The target is a bacterial acylphosphatase with the sequence: MATRLIIHGRVQGVFYRDWTVRTAGGLALSGWVRNLSDGTVEAHLEGEADKVRSLIERMHEGPPRAEVSRIEESEAAPEGLSTFERR

The starting design is a 90-residue minibinder with the sequence: HNKSKKELRKELKKKFKKIIKTAEKLEDKKILKRIKKDLKDIYENGGKKSWDALYDYLDDALDKKKDKNLEKIADLLHQAYLTDKKIKAQ

Structure prediction before any mutation:
Amino acid sequence: MATRLIIHGRVQGVFYRDWTVRTAGGLALSGWVRNLSDGTVEAHLEGEADKVRSLIERMHEGPPRAEVSRIEESEAAPEGLSTFERR
Amino acid sequence: HNKSKKELRKELKKKFKKIIKTAEKLEDKKILKRIKKDLKDIYENGGKKSWDALYDYLDDALDKKKDKNLEKIADLLHQAYLTDKKIKAQ
Repeated sequence: MATRLIIHGRVQGVFYRDWTVRTAGGLALSGWVRNLSDGTVEAHLEGEADKVRSLIERMHEGPPRAEVSRIEESEAAPEGLSTFERR
Repeated sequence: HNKSKKELRKELKKKFKKIIKTAEKLEDKKILKRIKKDLKDIYENGGKKSWDALYDYLDDALDKKKDKNLEKIADLLHQAYLTDKKIKAQ
């Protein structure tokens, strides 16, 4: 089972993706994070459920210049990923 | 423990020097030149536009090449921004 996120707010141009890769790596999570053309950030998270929840909690704050207004969560099919990368 | 505005500006200058020193290790010297310009503008003239522009520029650079010095610069920029925010809050 994997978790898919859509992160809303001032989340592009603030190093959100770089911050996410580093933070997810520190939690031993796999997945990816990318910017969408509508100004949101999309993330795909795989790993232990408590670590996924921890990352999501930190993602509401994000890096210092980010202003997260909400995070949409949905379930996604696992992709079998072994790294966490910006895309 | 609150630091004075003067002390915070000295800290900001030190953080900017460390960012520049790290940027000197980058292969692409255009990035170094841009960092120097934008940090100078932030320090001398106040900074919302310059912070926005520098973050956008470096976010694009991070997209183009995985570089540990660029990642270090991103971390250092976050710390410098927080110091500048404290200065502006006084």

The site on the target includes the loop residues G13, V14, F15, P63 and P64, which offer a mostly nonpolar surface. Around them lie the arginines R10, R17, R22, R65 and R86, and the acidic D18. The binder meets this site with helices 3 and 4. Every structure described here, and every gain or loss in binding, is a computational estimate rather than a measurement.

Each variant is made from, and compared with, the best design so far, called the parent. Substitutions are always in the binder.

## Variant 1

If A74Q were adopted, would it be worth keeping for binding purposes?

Prediction: Yes, computed binding improves. A74, on helix 4, rests against target F15. Glutamine keeps that contact and reaches on to target D18, packing against it and forming a hydrogen bond. An amide can pair with a carboxylate without adding charge, which plausibly explains the gain. Nearby, binder L62 leaves target F15, and the backbone of binder D59 gains a hydrogen bond to target R86. A74Q is carried forward.

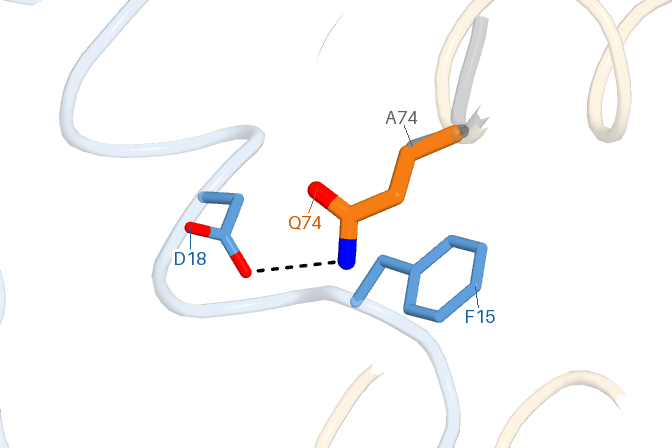
A74Q beside target F15 and D18, with the old side chain in gray, the new one in orange and target residues in blue. In every panel, a dashed line is a polar contact in that particular model; only those that persist from model to model count as bonds in the text.

## Variant 2

Is the design a worse binder than the parent after Y55E+L58M?

Prediction: Yes, it is expected to bind far worse. In the parent's helix 3, Y55 lies across target V14, F15 and R65, and L58 also touches F15. The variant cannot be placed reliably on the target, so its contacts are unknown. Trading an aromatic ring for a charge on a largely nonpolar patch is a likely cost, though the methionine may contribute. The parent stays.

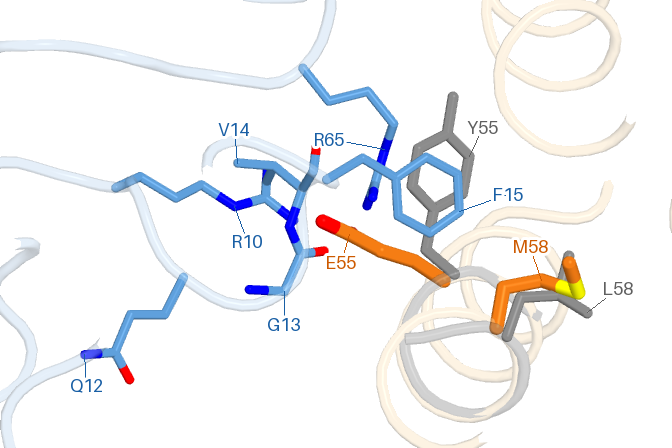
Y55E+L58M laid onto the parent's pose, near target V14, F15 and R65.

## Variant 3

Which direction does binding move with L77F+H78L?

Prediction: Steeply downward in the model. On helix 4, L77 contacts target F15, while H78 fits against F15, P63 and P64. No dependable pose emerges for the variant. Both new side chains are hydrophobic, so this patch may require a particular shape as well as nonpolar character. Their effects cannot be separated, and neither is kept.

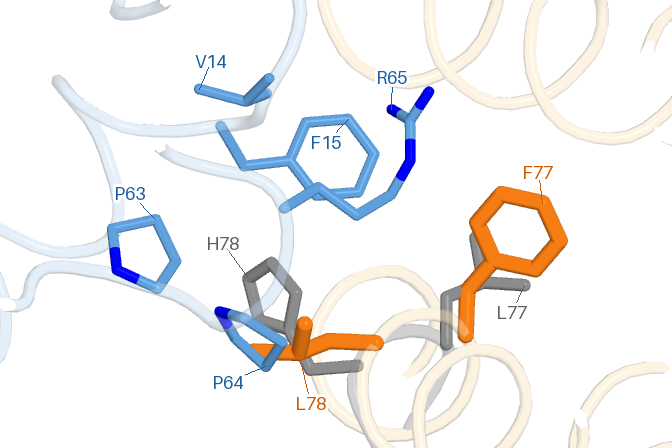
L77F+H78L laid onto the parent's pose, near target F15, P63 and P64.

## Variant 4

If D59L+L62F were made, would binding to the target suffer?

Prediction: Yes, predicted binding suffers badly. D59, on helix 3, touches target F15 and forms salt bridges with R17 and R86, while the backbone of binder L62 hydrogen-bonds to target R86. The variant's placement is uncertain. Leucine cannot replace the charge pairing of aspartate, which may explain the loss, but the bulkier residue at 62 could also matter. The pair is discarded.

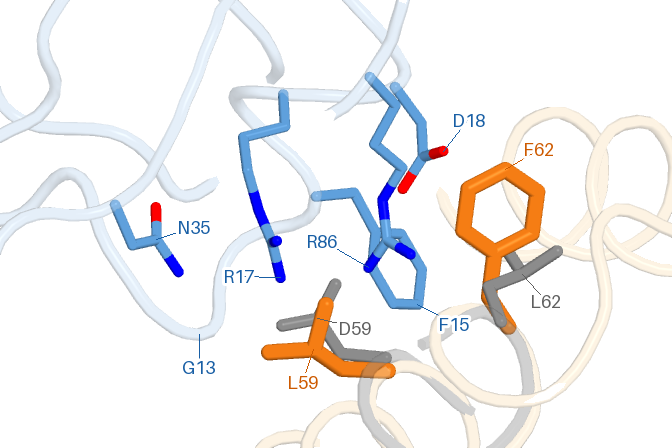
D59L+L62F laid onto the parent's pose, near target F15, R17 and R86.

## Variant 5

Would Y55D+L62F be worth keeping for the sake of binding?

Prediction: No, computed binding declines sharply. The binder gives up the ring that covers target V14, F15 and R65, and again changes L62, whose backbone bonds to target R86. There is no trustworthy pose from which to read new contacts. A short, charged aspartate seems a poor substitute for tyrosine, although L62F also appears in the previous loss and may share the blame. The parent is unchanged.

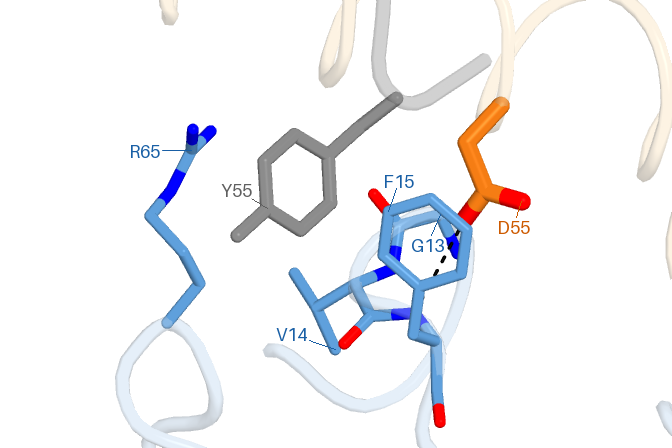
Y55D with target G13, V14, F15 and R65.

## Variant 6

Does Y81W leave the design a worse binder than the parent?

Prediction: No, it is predicted to bind better. Y81, on helix 4, lies against target P64 and R65, and tryptophan keeps the same partners. Its larger ring system probably covers the proline ring and the arginine side chain more fully. The gain comes even though binder H78 loses touch with target P63. Y81W joins the parent.

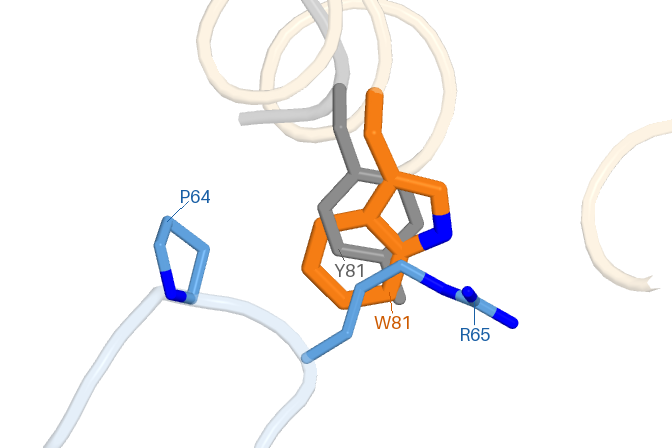
Y81W with target P64 and R65.

## Variant 7

Which way does binding move with L58F+D75T?

Prediction: Downward, as modelled. At position 58 on helix 3, phenylalanine contacts target F15 as leucine does and finds no new partner. On helix 4, the salt bridge from D75 to target R22 gives way to a glancing contact from threonine. Either a poorer fit of the larger ring or the lost charge pair could be responsible. Neither substitution is kept.

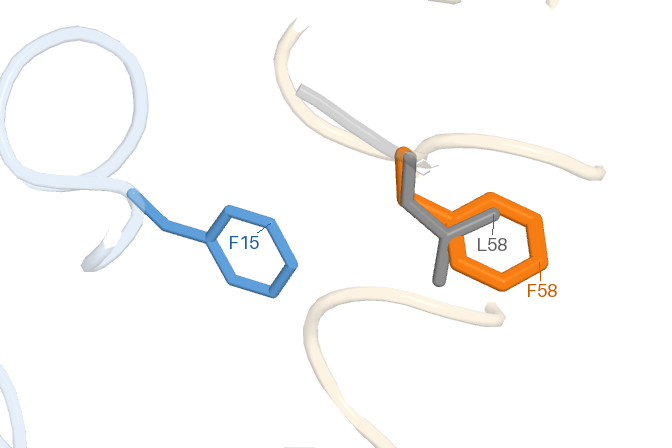
L58F with target F15.

## Variant 8

If N2E+D56K were made, would binding suffer?

Prediction: No, computed binding actually improves. Binder position 2 sits in a loop and has no lasting contact with the target before or after. D56, on helix 3, only grazes target G13, and lysine there has no stable target partner. The contacts do not explain this gain. Both substitutions are carried forward.

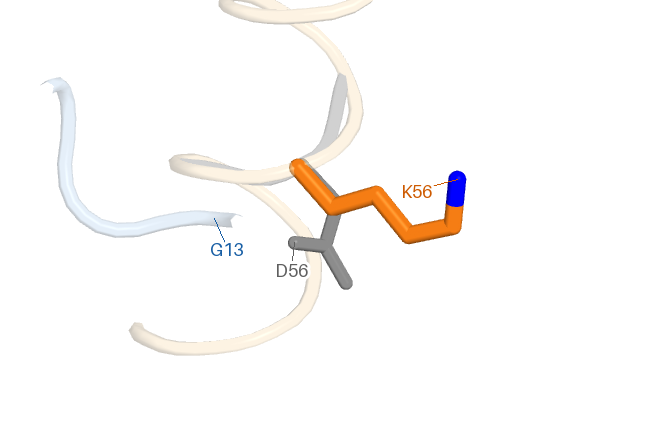
D56K with target G13.

## Variant 9

If K48D+W81E+L82F were adopted, would the set be worth keeping?

Prediction: No, predicted binding falls a long way. K48D, on helix 3, removes a positive charge near target R10 but forms no lasting contact. On helix 4, E81 stays against target R65 and forms a salt bridge with it, yet both W81E and L82F give up packing against target P64. Binder D59 gains a contact with target G13. Losing the cover over the proline plausibly costs more than the better charge matching returns. The parent stays.

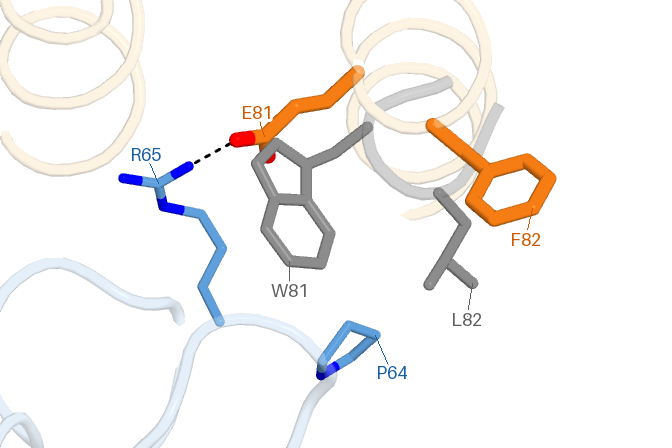
W81E+L82F with target P64 and R65.

## Variant 10

Is the binder worse than the parent after L70K+D75E?

Prediction: No, it is expected to bind better. L70, on helix 4, has no stable target contact, whereas lysine lies against target D18 and forms a salt bridge with it, despite coming near the positive R86. Binder E75 loses the bridge that D75 makes to target R22.

Other binder contacts rearrange. D60 gains a salt bridge to target R86, and D63 packs against that arginine while losing its bridge to target R17. Around target D18, binder E71 is no longer close, D63 comes nearer, and Q74 loses its packing but keeps its hydrogen bond. Giving the target's acid a positive partner is a reasonable explanation for the gain, though the lysine is not tested alone. Both substitutions enter the parent.

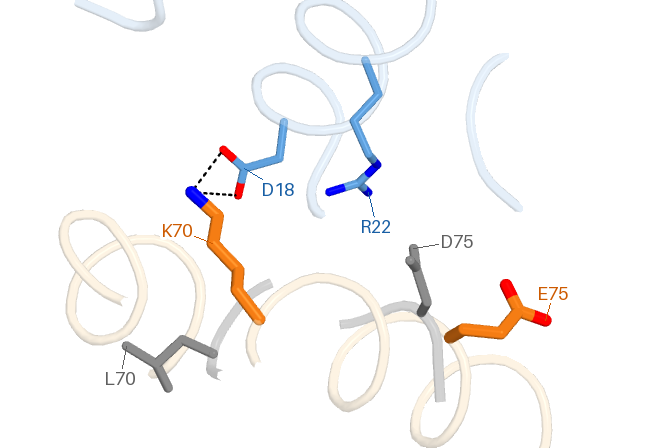
L70K+D75E with target D18 and R22.

## Variant 11

In which direction does Y55S+Q74V move binding?

Prediction: Far downward in the model. Serine at 55 hydrogen-bonds to the backbone of target G13 but loses the tyrosine's packing against V14, F15 and R65. Valine at 74 still touches target F15 but cannot make the hydrogen bonds that glutamine now makes to D18 and R22. Binder L77 also leaves target F15, and binder D60 loses its bridge to target R86. New hydrogen bonds, including one from binder D59 to the backbone of target V14, apparently do not compensate. The pair is dropped.

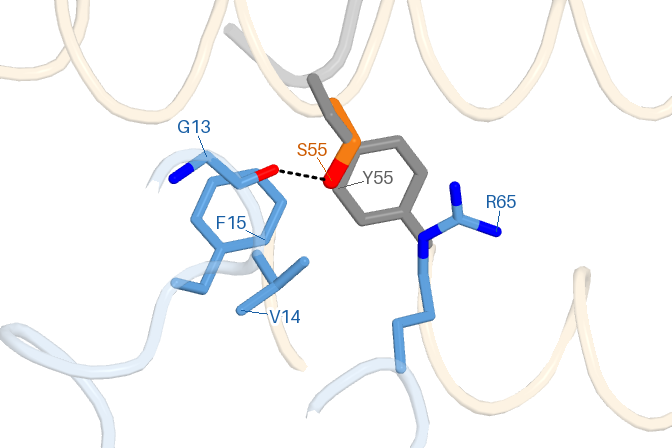
Y55S with target G13, V14, F15 and R65.

## Variant 12

Would binding to the target suffer with D52Q+D59Y+K70R?

Prediction: Yes, computed binding suffers severely. In the parent, D52 pairs with target R10 and R65, D59 with target R17 and R86, and K70 with target D18. The variant has no reliable bound arrangement. Arginine preserves the charge at 70, so removing the helix 3 acids that face the target's arginines is the likelier cause. None of the substitutions is kept.

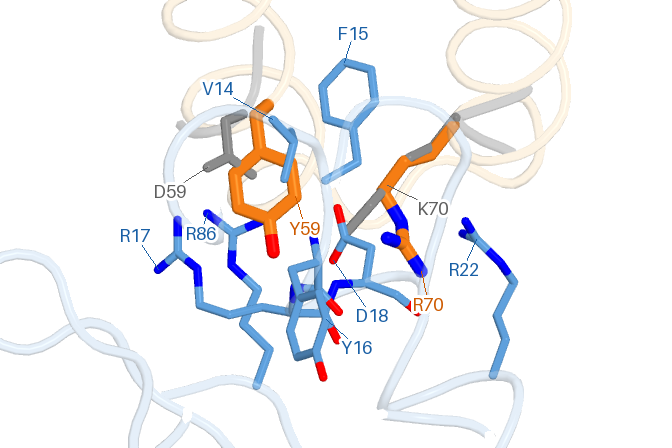
D59Y+K70R laid onto the parent's pose, near target F15, R17, D18 and R86.

## Variant 13

If D60Q were adopted, would it be worth keeping for binding?

Prediction: No, predicted binding declines. In the parent, D60 on helix 3 can form salt bridges with target R17 and R86, while glutamine holds no steady contact. Binder Q74 regains its packing against target D18, and binder D63 is no longer close to that acid, but these changes do not offset the loss. As a lone substitution, this is fairly direct evidence that negative charge helps at 60. The aspartate stays.

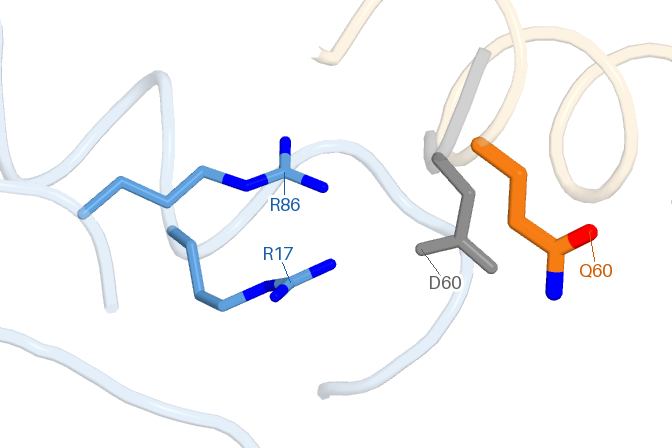
D60Q with target R17 and R86.

## Variant 14

Is the design a worse binder than the parent after D52I+D60A+K70E?

Prediction: Yes, it is modelled to bind much worse. Isoleucine at 52 only brushes target R65, where aspartate bridges R10 and R65. Alanine at 60 loses the bridges to target R17 and R86, and glutamate at 70 no longer engages target D18, whose charge it now shares. The binder shifts on the target, and its D59 also loses the bridge to target R86. The combined loss of charge pairs probably unsettles the interface. The parent is retained.

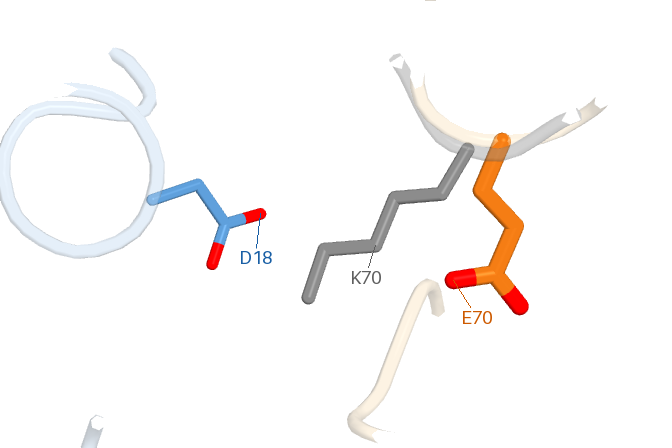
K70E with target D18.

## Variant 15

Which direction does binding move with N69T+E71A+L82K?

Prediction: Upward, as computed. All of these positions lie on helix 4. Position 69 has no stable target contact in either form, and alanine at 71 touches target R22 as glutamate does. L82 has no steady contact in this parent, whereas lysine rests against target P64, presumably through its long aliphatic stem. Binder D67 also gains a salt bridge to target R22, and binder D63 is no longer near target D18. Any of these changes may help, and the whole set is carried forward.

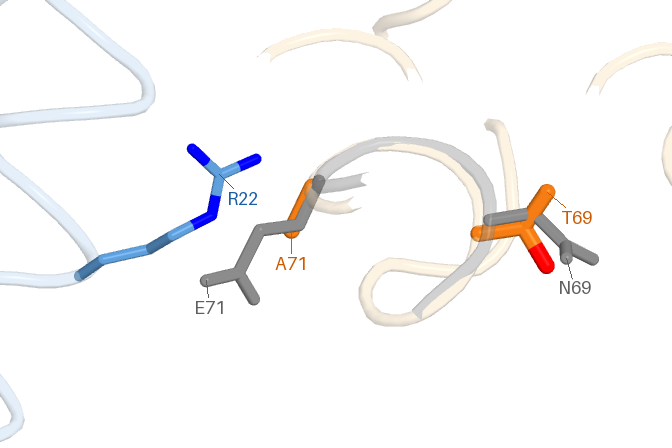
N69T+E71A with target R22.

## Variant 16

If A71Q+H78V were made, would binding suffer?

Prediction: Yes, binding is expected to suffer. Glutamine at 71 keeps the contact with target R22. H78 spans target F15 and P64, but the shorter, branched valine reaches only P64. The lost F15 contact is the most visible explanation and agrees with the decline in the variant containing H78L, although neither histidine substitution is tested alone. The parent stays.

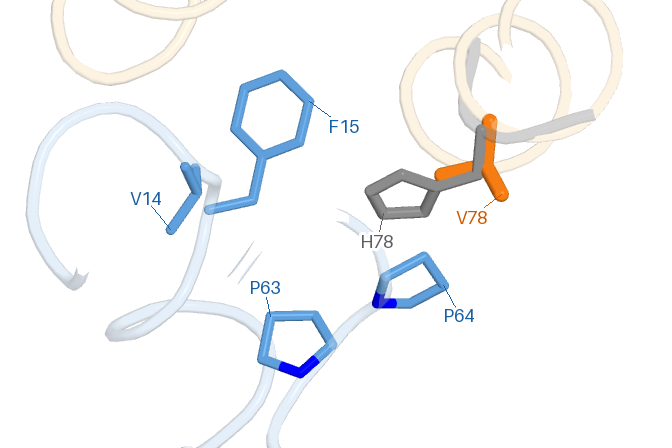
H78V with target V14, F15, P63 and P64.

## The resulting design

The best design is variant 15, with the sequence: HEKSKKELRKELKKKFKKIIKTAEKLEDKKILKRIKKDLKDIYENGGKKSWDALYKYLDDALDKKKDKTKAKIQELLHQAWKTDKKIKAQ

It carries N2E+D56K+N69T+L70K+E71A+A74Q+D75E+Y81W+L82K. It is predicted to bind far better than the starting design, and its interface is modelled with confidence.

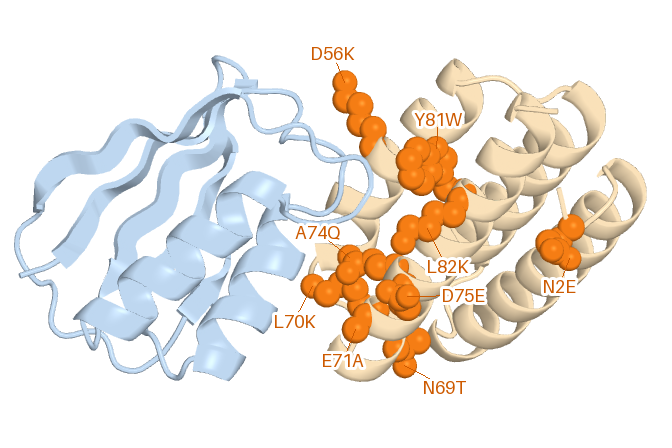
The whole final complex, with the target in pale blue, the binder in pale orange and side chains that differ from the start as orange spheres.

## What this target wants

The predictions favor a closely fitted cover over target V14, F15 and P64. The binder supplies it with an aromatic ring at 55, leucines at 58 and 77, histidine at 78 and a large aromatic at 81, where tryptophan does better than tyrosine. Lysine at 82 can add to the packing against target P64.

Around that center, they favor partners for the target's charges. On helix 3, these are aspartates at 52 for target R10 and R65, and at 59 and 60 for target R17 and R86. Binder D63 and D67 add bridges to target R86 and R22, respectively. Target D18 is best served by a hydrogen-bonding glutamine at 74 and, probably, a lysine at 70.

The predictions argue against small or acidic residues at 55, removing the acids at 52, 59 or 60, aliphatic replacements for H78, and trading the packing against target P64 for a salt bridge. Every variant with phenylalanine at 58, 62, 77 or 82 also fares worse. Only A74Q, Y81W and D60Q are tested alone, so the other preferences are inferred from combined substitutions and modelled contacts.